Mutating a minibinder against a DUF4232 domain-containing protein

The starting design is a helical minibinder of 72 residues, modelled against strands and loops of a DUF4232 domain-containing protein from Gordonia amarae.

Target sequence: MTSTAPAVSQPSTTAVDTAAKDCVTADLQVSVTPDQGSAGHIGYLIGFTNTGQQSCSMFGYPGVSVVGGGNGTQIGQAADRHDWAHARVVVAPGATVTAGLLAVNIGDNGGPLADLCKVVDADGYRIYPPGNTAAAYVPQRNMKACSSDTHWLQVYPVTSRPLGH

Starting design: MSMRELLEELIKSGKLKKLAEKYGKPELFERLVNSEPNPWQVGIIVWDYQLYEKTGNKKYAEIIFEVIEELQ

Binder helix 4 lies across the strands, with Trp40 against target Gln36, Gly43, Gly100 and Leu102, and Trp47 against target His41, Leu102 and Trp152 through Gln154. Helix 1 covers target Trp84, while helix 5 meets the target loops around Ala39 and Leu113. All structures and outcomes here come from computational prediction, not measurement. Each mutant is made from the running best binder and compared with it.

Q: Is the M1Q mutant worth synthesizing if my goal is tighter binding?

A: No, it is predicted to bind worse. Binder Met1 makes a backbone hydrogen bond to target Ala85, whereas Gln1 bonds to target Asp83. Binder Trp47 also loses its hydrogen bond to target Asp80, though neither change is clearly the cause.

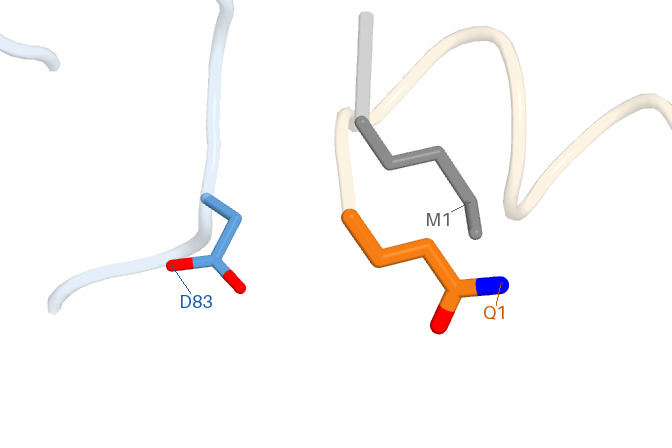
M1Q near target Asp83, with the old side chain in gray, the new one in orange and the target in blue. Throughout, dashed lines are the polar contacts of just the one model drawn; the text goes by what most predictions agree on, which may be fewer bonds.

Q: Does the S2N/P39A mutant gain or lose affinity for the target?

A: It loses predicted affinity. Near the binder's N terminus, Asn2 rests on target Trp84, which Ser2 only grazes. In helix 4, Ala39 keeps the proline's contact with target Leu163 but not Gly164, and binder Trp47 loses its bond to target Asp80. The rigid proline ring may matter, but either mutation could be responsible.

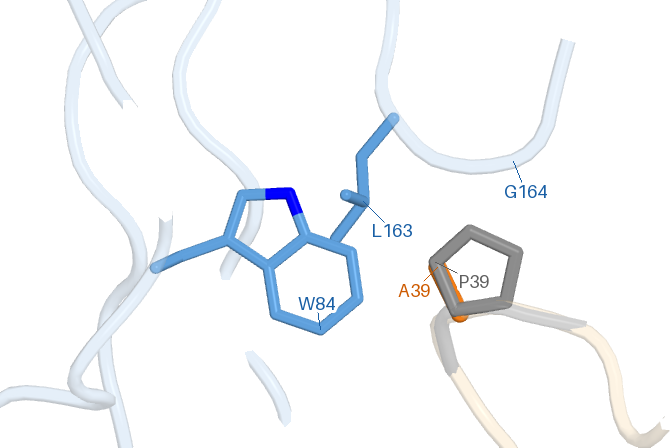
P39A with target Trp84, Leu163 and Gly164.

Q: Is M1N a gain-of-affinity substitution?

A: No, computed affinity is about the same. Binder Asn1 makes no lasting contact, while binder Asp48 gains a hydrogen bond to target His41. The bonds to target Ala85 and Asp80 disappear here too, so their loss alone seems insufficient to explain M1Q.

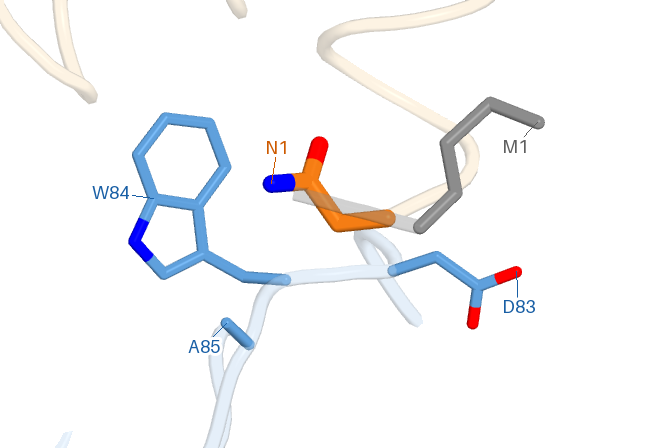
M1N beside target Asp83, Trp84 and Ala85.

Q: Does P39S sacrifice binding strength?

A: Yes, predicted strength falls, and the starting design remains the running best. Serine trades the proline's packing against target Leu163 and Gly164 for a backbone hydrogen bond to target Tyr156, and binder Leu6 leaves target Trp84. Together with S2N/P39A, this suggests that a rigid, nonpolar ring suits this spot in helix 4.

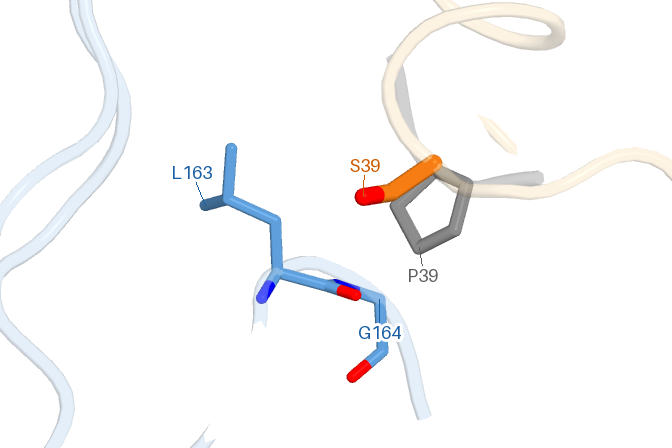
P39S next to target Leu163 and Gly164.

Q: Could you assess whether M3P/G43R makes this a better or a worse binder?

A: A far better binder by prediction, and both mutations are carried forward. In helix 4, binder Gly43 hardly reaches the target, whereas Arg43 lies against target Tyr156 and Leu163. In helix 1, Pro3 gives up the methionine's contacts with those same residues but keeps target Trp84. Binder Asp48 also gains a hydrogen bond to target His41. The long arginine plausibly fills space that glycine leaves empty, but the credit belongs to the pair.

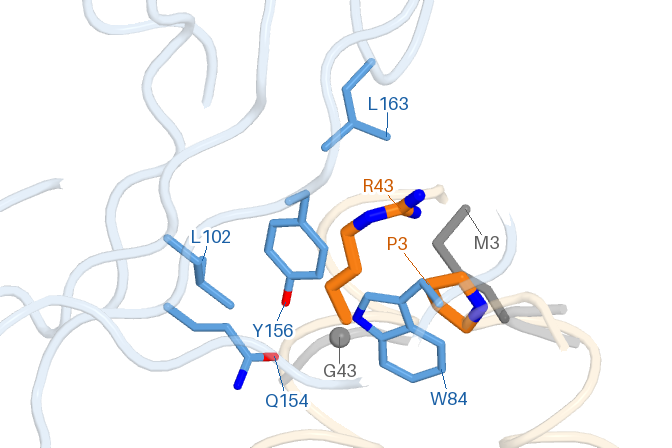
G43R and M3P with target Trp84, Leu102, Gln154, Tyr156 and Leu163.

Q: Does Y60I/I63W bring about stronger binding than that of the running best?

A: No, modelled binding weakens sharply. In binder helix 5, Ile60 loses the tyrosine's hold on target Leu113. Binder Trp63 picks up that leucine while keeping target His41 and Pro112, so the contacts alone do not explain so large a drop. The missing tyrosine ring or the tryptophan's bulk could be to blame.

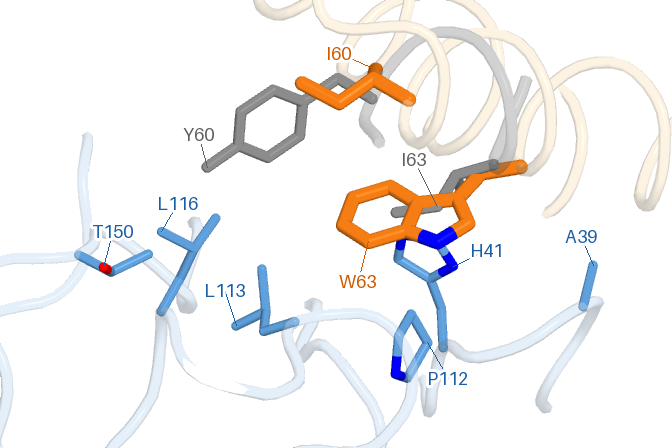
I63W and Y60I among target His41, Pro112, Leu113 and Leu116.

Q: If I want tighter binding, is W40F/R43G worth making?

A: No, it is expected to bind far worse. In the running best, binder Trp40 hydrogen-bonds to target Asp35. Phenylalanine cannot make that bond, and it also loses target Tyr44, Gly100 and Leu101. Glycine at binder position 43 gives up the arginine's packing against target Tyr156 and Leu163, so helix 4 probably suffers in both places.

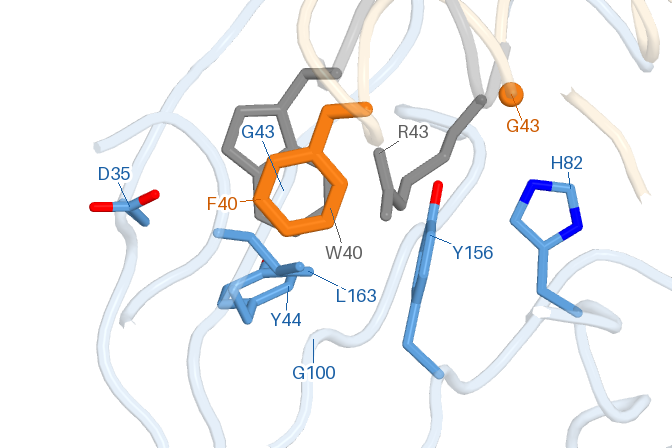
W40F and R43G with target Asp35, Tyr44, Gly100, Tyr156 and Leu163.

Q: Can you tell me whether K59R gains or loses affinity?

A: Neither; predicted affinity is essentially unchanged, and the lysine stays. In helix 5 of the running best, Lys59 only brushes target Pro112. Arginine keeps the charge and merely skims target Pro112, Leu113 and Ala114, apparently too lightly to matter.

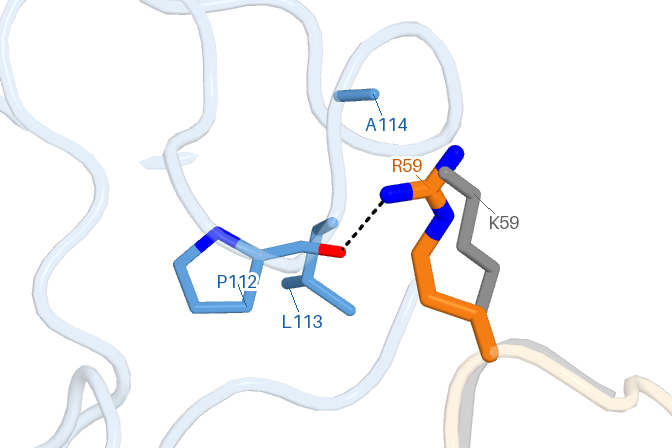
K59R near target Pro112, Leu113 and Ala114.

Q: Is I63V a mutation that raises affinity?

A: Yes, computed affinity improves, and this mutant becomes the running best. Though smaller, binder Val63 keeps target His41 and Pro112 and adds Leu113. Along the same helix, Lys59 forms a salt bridge with target Asp115, and both it and binder Glu66 settle against target Pro112. Trimming the side chain may let helix 5 fit this loop more closely.

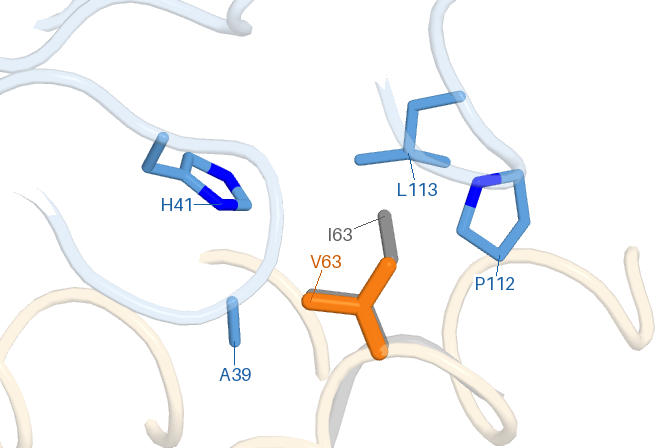
I63V with target Ala39, His41, Pro112 and Leu113.

Q: Does W47M/Q50N give up binding strength?

A: Yes, a great deal of predicted strength is lost. In helix 4, Met47 keeps target Leu102 and Gln154 but loses the tryptophan's reach to target His41, His151, Trp152 and Leu153. The shorter binder Asn50 drops the glutamine's hydrogen bond to target His82. A slender methionine probably cannot replace a broad ring, although the two effects are not separated.

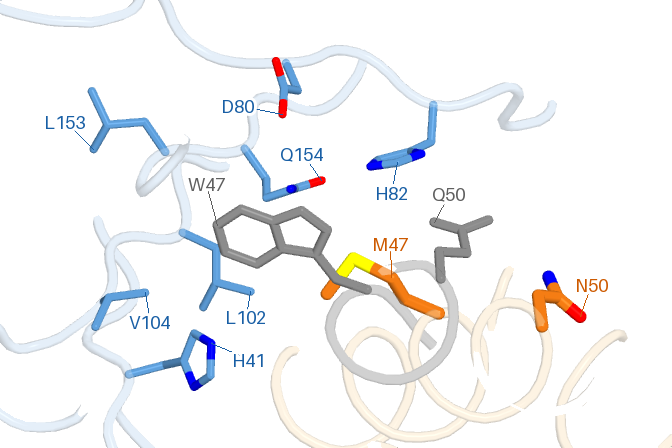
W47M and Q50N with target His41, His82, Leu102, Leu153 and Gln154.

Q: Would you judge whether D48N/Q50D turns this into a better or a worse binder?

A: A better one, as modelled, and both mutations join the running best. In helix 4, Asn48 keeps the aspartate's hydrogen bond to target His41, while Asp50 loses the glutamine's bond to target His82. Binder Trp47 gains target Val104 and binder Glu66 gains target Ala39, but the salt bridge to target Asp115 goes. A neutral amide may be easier to bury than a carboxylate, yet these mixed changes give no clear explanation.

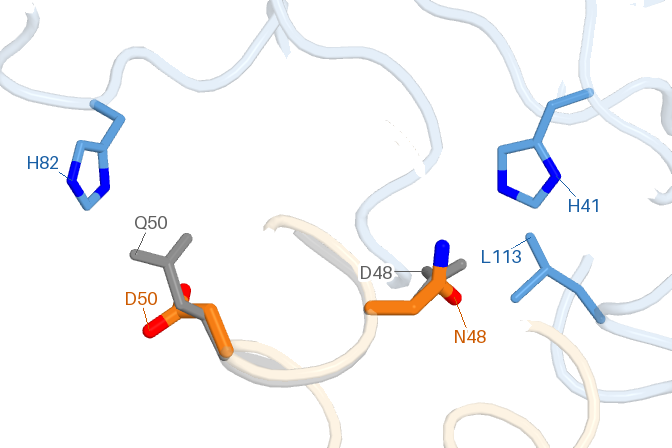
D48N and Q50D with target His41, His82 and Leu113.

Q: Does W40F by itself produce stronger binding than the running best shows?

A: No, predicted binding is far weaker. Binder Phe40 shifts its contacts toward target Gly37, Ser38, His41 and Ile42, losing the hydrogen bond to target Asp35 and the packing against target Tyr44, Gly100, Leu101 and Leu163. An aromatic ring alone seems insufficient: the site probably needs tryptophan's size, its ring NH, or both.

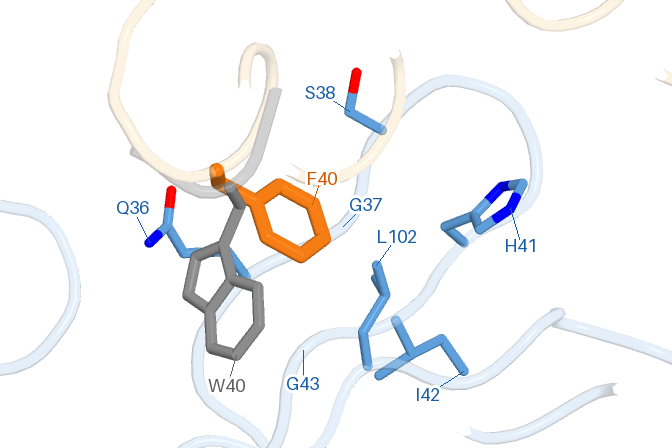
W40F among target Gln36, Gly37, Ser38, His41, Ile42 and Leu102.

Q: Is R43G/W47Q worth synthesizing for a tighter grip on the target?

A: No, it is predicted to bind far worse. Binder Gly43 again forfeits the arginine's packing against target Tyr156 and Leu163, and binder Gln47 retains only target Gln154 from the tryptophan's wide footprint. Together they strip much of the packing from helix 4, which likely explains the drop.

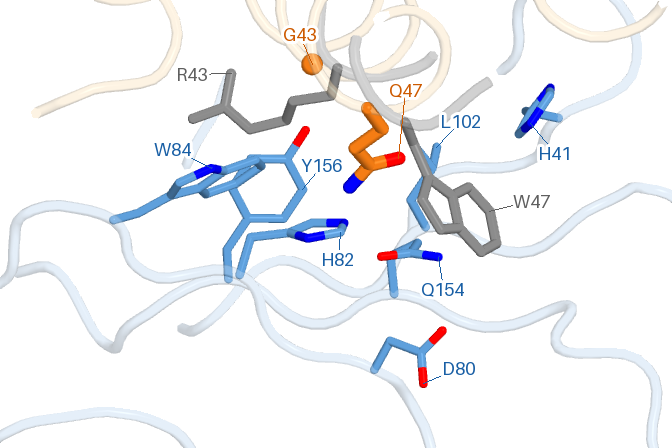
W47Q and R43G with target His41, Leu102, Gln154 and Tyr156.

Q: Does the V67Y mutant gain affinity or lose it?

A: It loses computed affinity. Valine and tyrosine both touch target Ala39, but with tyrosine the neighbors in binder helix 5 let go: Val63 leaves target His41, Glu66 leaves target Ala39, and Glu70 loses its hydrogen bond to target Ser38. The larger ring may prop the helix away from the surface.

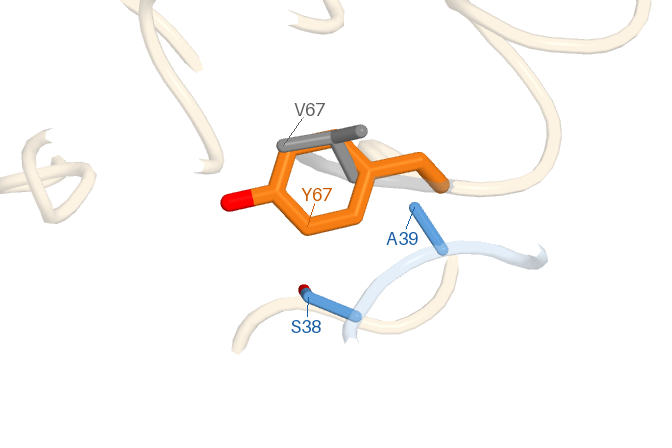
V67Y beside target Ser38 and Ala39.

Q: Does L6M count as a gain-of-affinity substitution?

A: No, predicted affinity stays about level, and the leucine is kept. In binder helix 1, methionine rests on target Trp84 just as leucine does, suggesting that either nonpolar chain serves against that ring.

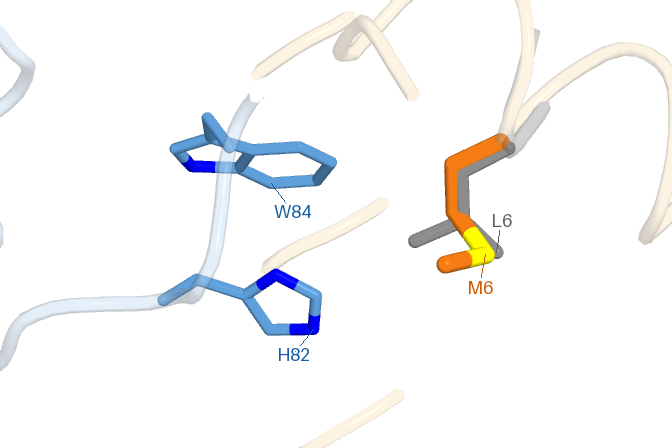
L6M with target His82 and Trp84.

Q: Does W40D come at the cost of binding strength?

A: Yes, the predicted loss is large. The mutant cannot be placed reliably on the target, so its contacts are unknown. Aspartate removes the broad ring from binder position 40 and would put a negative charge near target Asp35, both plausible penalties.

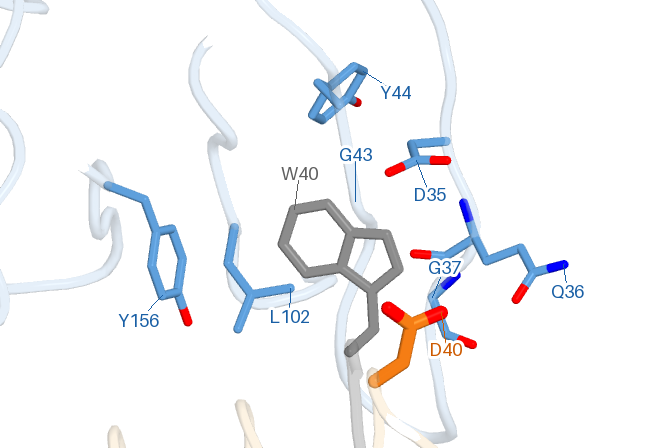
W40D with target Asp35, Gln36, Gly43, Tyr44 and Leu102.

Q: Could I ask whether Q41E/W47N yields a better or a worse binder?

A: A far worse one by prediction, with no dependable bound arrangement. In the running best, binder Gln41 only grazes target Ser38, while binder Trp47 spreads over target His41, Leu102, Val104 and Trp152 through Gln154. Losing that ring is the likelier cause, though the added charge in helix 4 may contribute.

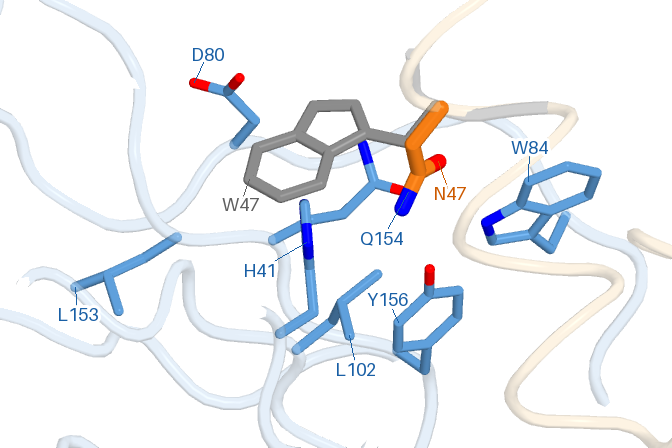
W47N, laid onto the earlier design's pose, with target His41, Leu102, Leu153 and Gln154.

Q: Does L6Y lead to stronger binding than that of the running best?

A: No, modelled binding roughly matches it, and the mutation is not kept. Binder Tyr6 retains the leucine's contact with target Trp84 and adds target His82, which also gains a hydrogen bond to binder Asp50. Extra contacts here apparently bring little net benefit.

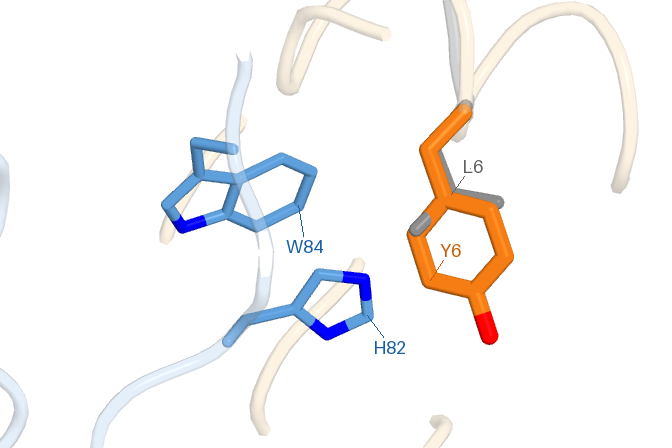
L6Y next to target His82 and Trp84.

The best design overall carries M3P/G43R/D48N/Q50D/I63V. Its interface is modelled with confidence, and it is predicted to bind far better than the starting design.

Final design: MSPRELLEELIKSGKLKKLAEKYGKPELFERLVNSEPNPWQVRIIVWNYDLYEKTGNKKYAEVIFEVIEELQ

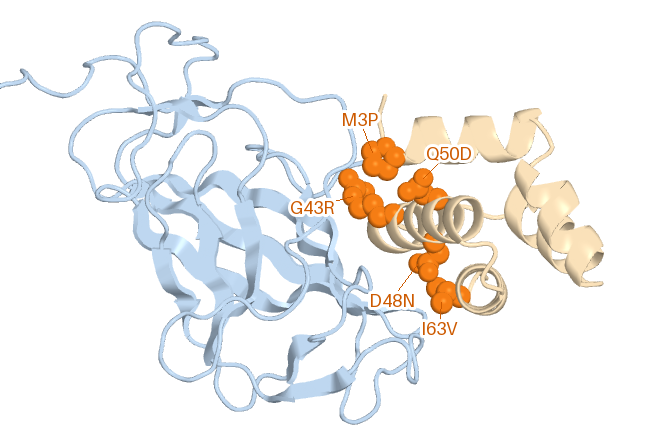
The whole final complex, with the target in pale blue, the binder in pale orange and the side chains that differ from the start as orange spheres.

Against this target, the predictions favor a binder anchored by the two tryptophans of helix 4. Trp40 lies over the strands around target Gly43 and Gly100 and hydrogen-bonds to target Asp35, and even phenylalanine is a poor substitute. Binder Trp47 spans target His41, Leu102 and Trp152 through Gln154. Every mutant lacking it fares far worse, although each carries a second mutation.

Around these anchors, the predictions favor binder Pro39 against target Leu163, a long Arg43 over target Tyr156, and Asn48 bonded to target His41. The arginine's gain is seen only together with binder Pro3, and the asparagine's only with binder Asp50. In helix 5, they favor compact valines at positions 63 and 67, with Tyr60 retained against target Leu113 and Glu70 bonded to target Ser38. Binder position 6 is more tolerant, accepting leucine, methionine or tyrosine against target Trp84.

The predictions argue against shrinking either tryptophan, putting an acid at binder position 40, replacing binder Pro39 with a small flexible residue, or adding bulk where helix 5 meets the target's loops.